Student: The target is a bacterial tRNA (guanosine(18)-2'-O)-methyltransferase, with this sequence: MQQWEKLLNEKKLSIEEQQRLWDFLSHYITPRRKTLFQEKIAHRTYHITVVVEDIYQERNASAVVRSAECFGVQSVHIIENHNEYKIAKGIAKGADKWVDLHIYDQKEQNNTEVCLQSLKAQGYRLVATTPHQDDCYIHELDLRYPTAFIMGGEKDGLTPTAMEMADAYVKIPIYGFTESFNLSVATAIILYESTRRLHQSDIKWQLSEELRLRKLIEWTLKSVSDANKLLARFFEEQASNAN

The starting binder is a nanobody: EVQLQASGGGLVQAGGSLRLSCAASGRTDSNFAVAWFRQAPGKEREFVTAIYRFGGYTSYTDSVKGRFTISRDNAKNTVYLEMNSLKPEDTAVYYCATNDINEPGNYRYADSLQYWGQGTQVTVSS

Numbering both chains sequentially, without an antibody scheme, where is the site?

Tutor: It spans the target's helical residues Gln117, Ser118, Lys120, Ala121 and Gln122, Arg125 on a strand, and loop residues including Tyr46, His47, Tyr124, Tyr145, Pro146, Asp167 and Lys204. All the structures and outcomes we discuss are computed, and none is measured.

Student: What does Glu103→Phe/Pro104→Asn do in the nanobody's CDR3?

Tutor: The predicted effect is negative. Pro104 originally rests against the target's Tyr46, Tyr124 and Pro146, while Glu103 only grazes Pro146 and Lys204. The variant has no reliable pose. Polar Asn may suit that ring-lined patch badly, though Phe could also contribute.

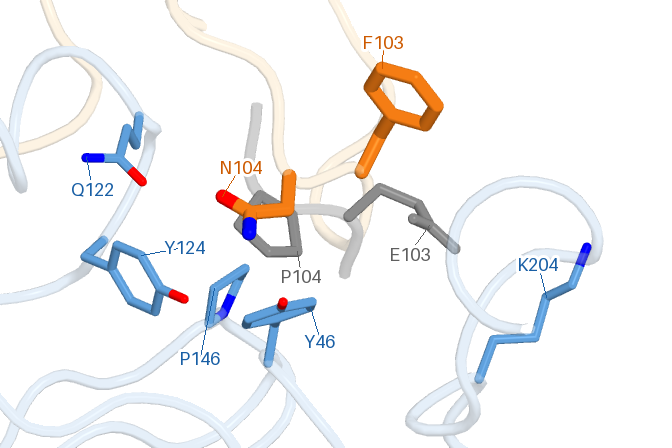
Glu103→Phe/Pro104→Asn near the target's Tyr46, Tyr124 and Pro146, with old side chains gray, new ones orange and target residues blue. Here and below, any dashes link polar atoms that lie close in one sampled model; the text counts only contacts that most of the models share.

Student: And Tyr57→Thr/Asn106→Trp, across CDR2 and CDR3?

Tutor: This is a poorer predicted binder than the start. Tyr57 lies against the target's Lys120 and Asn106 against Gln122, but the variant cannot be placed with confidence. Trp may be too bulky there; the pairing leaves that open.

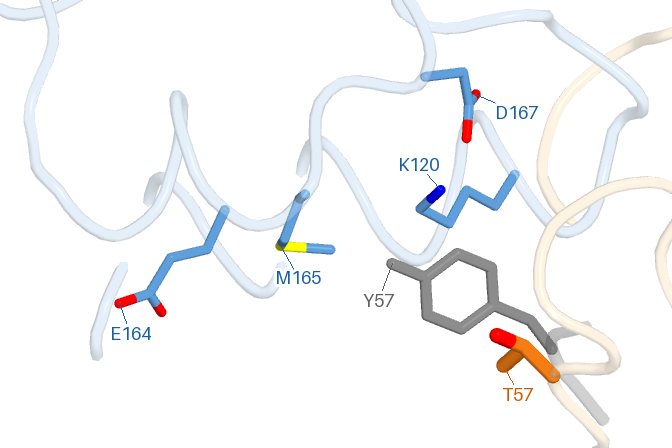
Tyr57→Thr near the target's Lys120 and Met165, with the variant overlaid on the earlier pose.

Student: What about Ala33→Gly in CDR1?

Tutor: Its predicted effect is negative. Ala33 has no consistent target contact, so contacts don't explain why the pose becomes uncertain. Glycine might loosen the loop's base.

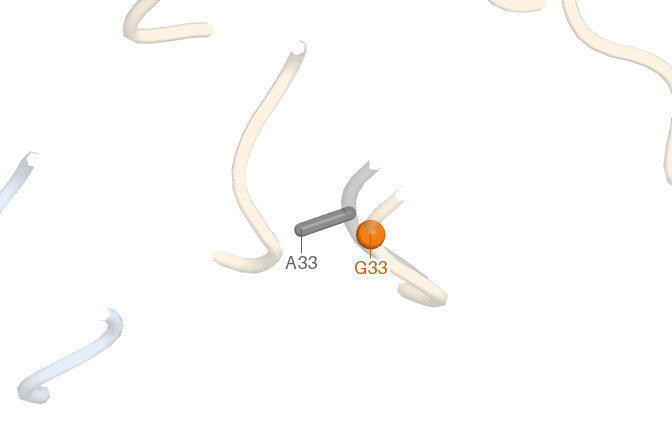
Ala33→Gly, with no target residue near enough to draw.

Student: How does Gly105→Tyr/Asn106→Phe in CDR3 fare?

Tutor: It makes a poorer predicted binder, so the start remains the current lead. Gly105 forms a backbone-to-backbone hydrogen bond with the target's Gln122, which Asn106 also touches. With both rings added, no dependable pose emerges, perhaps because this close approach leaves little room.

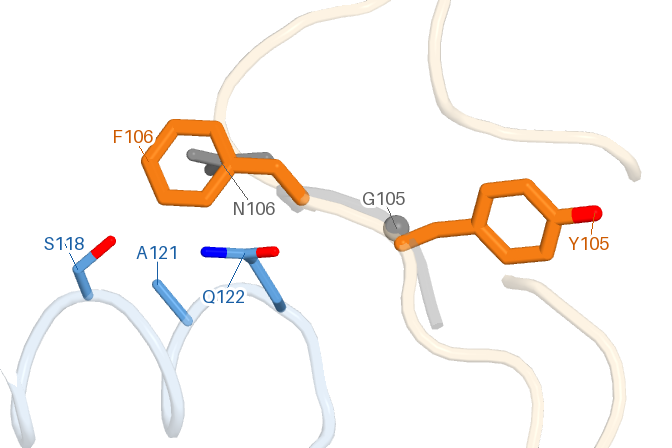
Gly105→Tyr/Asn106→Phe overlaid on the earlier pose, beside the target's Ser118, Ala121 and Gln122.

Student: What happens with Asn102→Ser in CDR3?

Tutor: The predicted effect is strongly positive, and this becomes the current lead. Ser keeps Asn's backbone hydrogen bond to the target's His47 but no longer leans on Lys204. The nanobody's Glu103 now forms a salt bridge with that lysine, so the smaller neighbor may make room for it in this version of the loop.

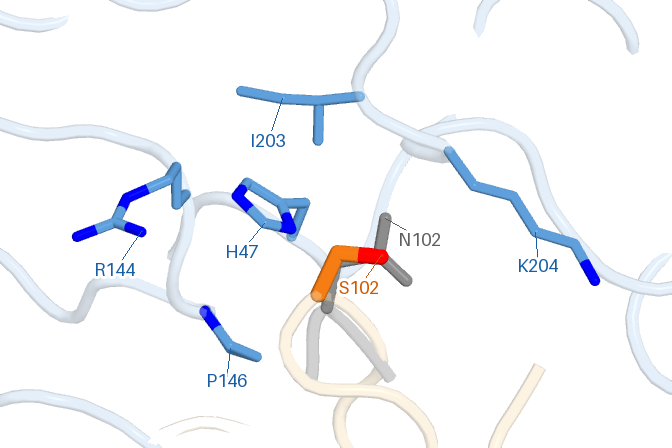
Asn102→Ser near the target's His47, Pro146 and Lys204.

Student: And Asp29→Ile in CDR1?

Tutor: That is a much poorer predicted binder than the current lead. Asp29 hydrogen-bonds to the target's Tyr145, which an Ile side chain cannot do, and the pose becomes unreliable. With only one mutation involved, that bond is a plausible anchor.

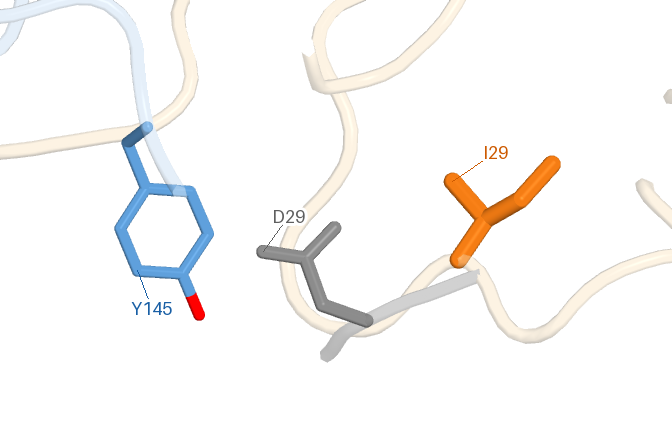
Asp29→Ile beside the target's Tyr145.

Student: What comes of Tyr107→Val in CDR3?

Tutor: Here the predicted effect is negative. Val preserves the backbone-to-backbone hydrogen bond with the target's Ala121, yet the nanobody's Asp29 loses its bond to Tyr145. The Tyr107 ring may help position the binder as a whole.

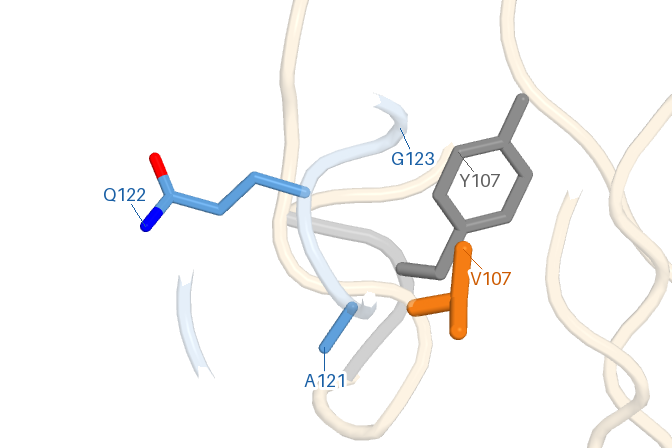
Tyr107→Val near the target's Ala121, Gln122 and Gly123.

Student: How about Phe54→Trp/Tyr57→Ser in CDR2?

Tutor: The pair gives a far poorer predicted binder, with no trustworthy pose. In the current lead, Phe54 nestles among the target's Arg125, Tyr145 and Asp167, and Tyr57 covers Lys120. Trp may overfill its space, or Ser may offer too little surface.

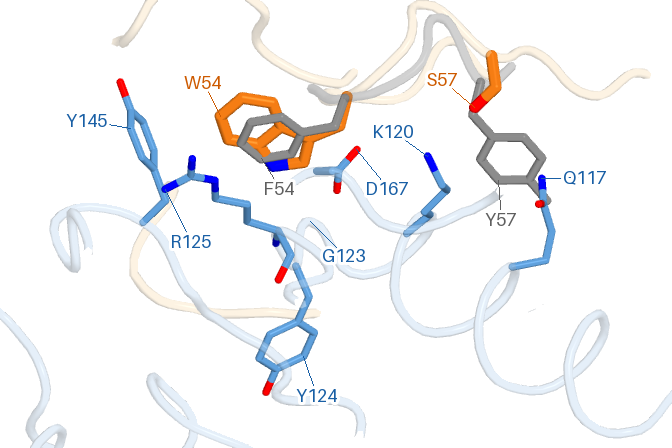
Phe54→Trp/Tyr57→Ser near the target's Lys120, Arg125, Tyr145 and Asp167.

Student: What does Glu103→Val/Pro104→Leu do in CDR3?

Tutor: It yields a better predicted binder and becomes the current lead. Leu takes over Pro's contacts with the target's Tyr46, Tyr124 and Pro146, while Val103 just brushes Pro146. The salt bridge to Lys204 goes, as do the nanobody's Ser102 bond to His47 and Asn106 contact with Gln122. A good hydrophobic fit at 104 might outweigh those losses, but neither mutation is isolated.

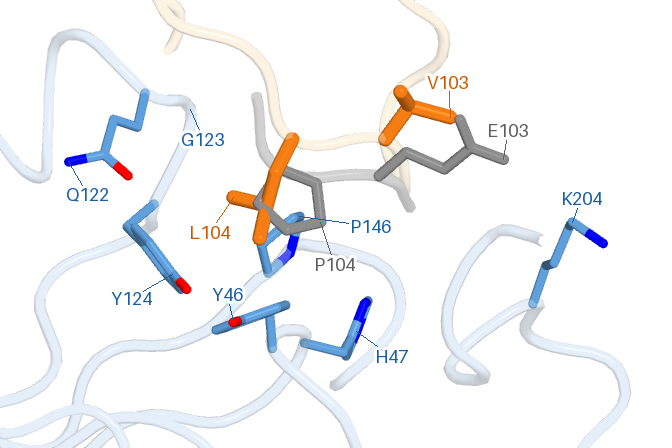
Glu103→Val/Pro104→Leu near the target's Tyr46, Tyr124, Pro146 and Lys204.

Student: And Phe54→Glu/Tyr57→Lys in CDR2?

Tutor: The predicted effect is strongly negative, and the pose is uncertain. Phe54's ring contacts with the target's Arg125, Tyr145 and Asp167 would give way to an acid near that aspartate. Tyr57, now against Gln117 and Lys120, would become a positive charge beside the target's lysine. Either repulsion could matter.

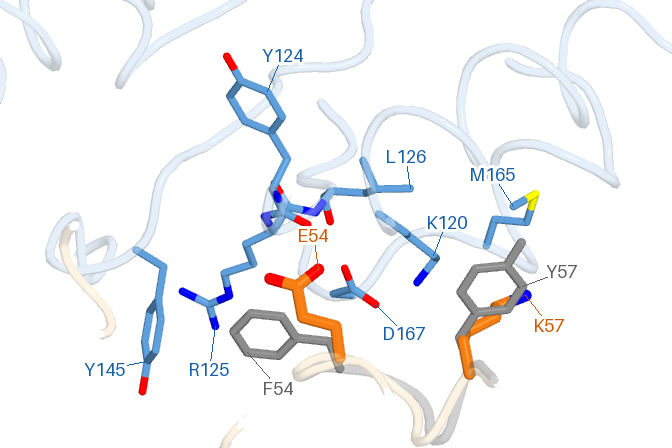
Phe54→Glu/Tyr57→Lys overlaid on the earlier pose, near the target's Lys120, Arg125, Tyr145 and Asp167.

Student: What about Tyr57→Gln/Ser102→Arg/Leu104→Arg, across CDR2 and CDR3?

Tutor: This variant is a much poorer predicted binder, with no settled placement. Arg104 would bring charge into the target's Tyr46, Tyr124 and Pro146 patch, where Leu fits. Ser102 only skims His47, Arg144, Pro146 and Ile203, so Arg there might crowd them or repel Arg144. Gln57 also removes the ring beside Gln117 and Lys120, leaving the cause unresolved.

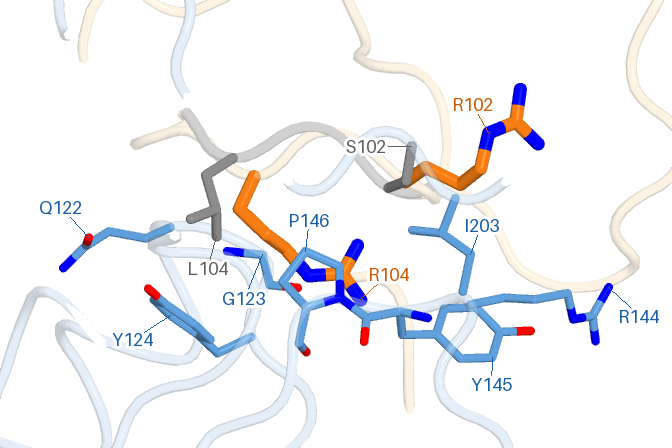
Ser102→Arg/Leu104→Arg overlaid on the earlier pose, near the target's Tyr124, Arg144 and Pro146.

Student: How does Tyr52→His/Gly55→Gln/Gly105→Ile, in those same loops, turn out?

Tutor: A large negative effect is predicted, without a convincing pose. Tyr52 sits against the target's Lys120 and Ala121, Gly55 lightly touches Asp167, and Gly105 bonds to Gln122's backbone. His offers less surface, and replacing glycines may strain the loops, but the three cannot be separated.

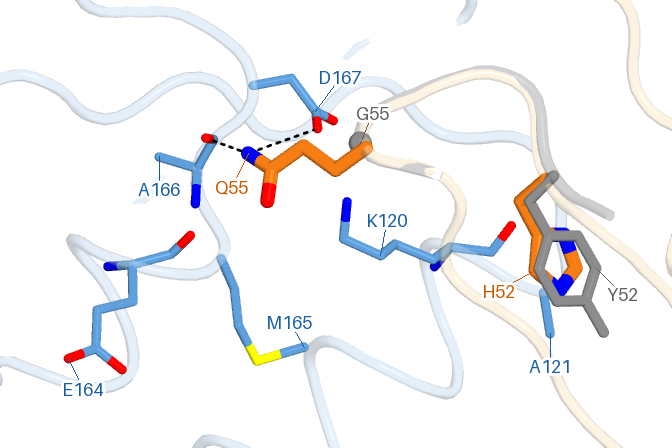
Tyr52→His/Gly55→Gln near the target's Lys120, Ala121 and Asp167.

Student: And Tyr57→Val/Ser112→Gly, in CDR2 and CDR3?

Tutor: The predicted effect is positive, making this the current lead. Val57 keeps the contact with the target's Lys120 and gives up Gln117. The nanobody gains backbone hydrogen bonds from Phe54 to Lys120 and Thr58 to Gln117, plus a hydrogen bond from Ser59 to Gln117. A compact nonpolar residue may let CDR2 settle closer, although similarly sized Thr fares worse alongside Trp106. Position 112 makes no lasting contact either way, but Gly could act indirectly.

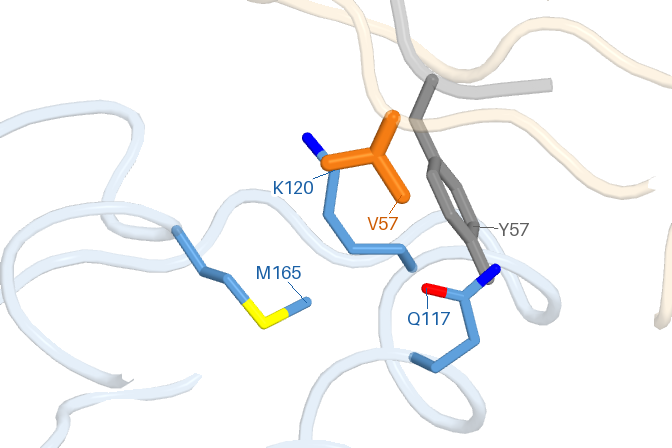
Tyr57→Val near the target's Gln117, Lys120 and Met165.

Student: What happens with Ile101→Pro/Ser102→Asn/Leu104→Val in CDR3?

Tutor: This is a better predicted binder, and it is carried forward. Pro101 keeps Ile's contact with the target's Tyr145 but drops Arg144, and Val104 holds the same patch as Leu. Asn102, like Ser, makes only glancing contacts. The nanobody's Phe54 regains Tyr124, and Asn106 regains Gln122. Pro may stiffen the loop, though no mutation can take sole credit. Asn's return suggests that Ser's earlier advantage depends on its neighbors.

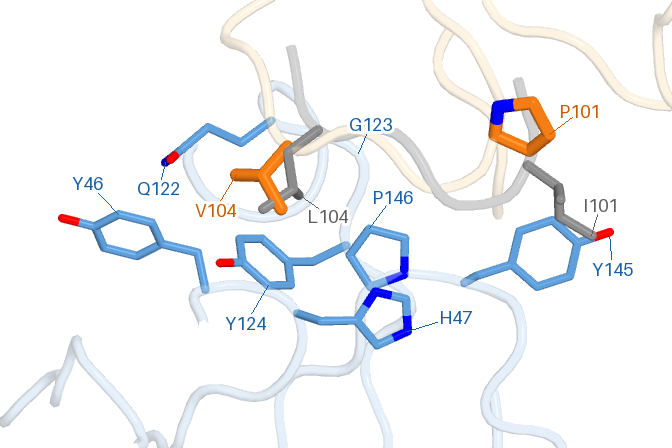
Ile101→Pro/Leu104→Val near the target's Tyr46, Tyr124, Tyr145 and Pro146.

Student: Which design is best overall?

Tutor: That last variant, a far better predicted binder than the start, with a confidently modelled interface. Its net mutations are Tyr57→Val/Ile101→Pro/Glu103→Val/Pro104→Val/Ser112→Gly, giving: EVQLQASGGGLVQAGGSLRLSCAASGRTDSNFAVAWFRQAPGKEREFVTAIYRFGGVTSYTDSVKGRFTISRDNAKNTVYLEMNSLKPEDTAVYYCATNDPNVVGNYRYADGLQYWGQGTQVTVSS

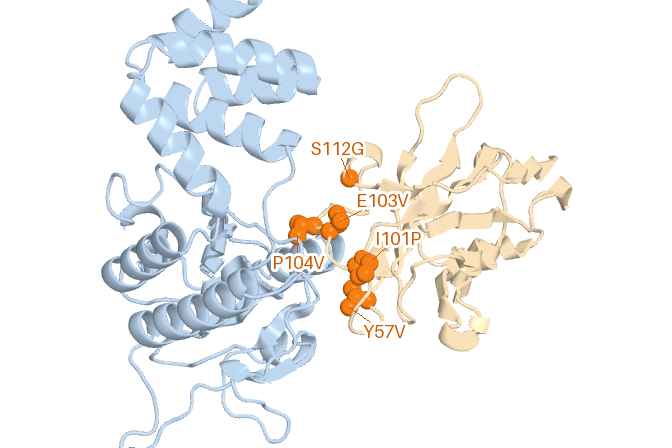
The final complex, with the target pale blue, the binder pale orange and side chains that differ from the start as orange spheres.

Student: So what does this target want from a binder?

Tutor: The predictions favor a nonpolar side chain, Val or Leu, at binder position 104 against the target's Tyr46, Tyr124 and Pro146. Around the target's Tyr145, they favor Asp29 for hydrogen bonding, with Phe54 and Pro101 supplying nonpolar surface.

Along the target's helix, the favored design keeps Tyr52 and compact Val57 against Lys120, with Thr58 and Ser59 bonding to Gln117. Gly105 and Tyr107 pair with the backbone of the target's Gln122 and Ala121. Binder position 102 accommodates Ser or Asn, depending on context.

The predictions disfavor the single mutations Asp29→Ile, Ala33→Gly and Tyr107→Val. They also argue against charge at binder positions 54, 57, 102 and 104, a polar residue at 104, and bulk at 105 and 106, though that evidence comes only from combined mutations.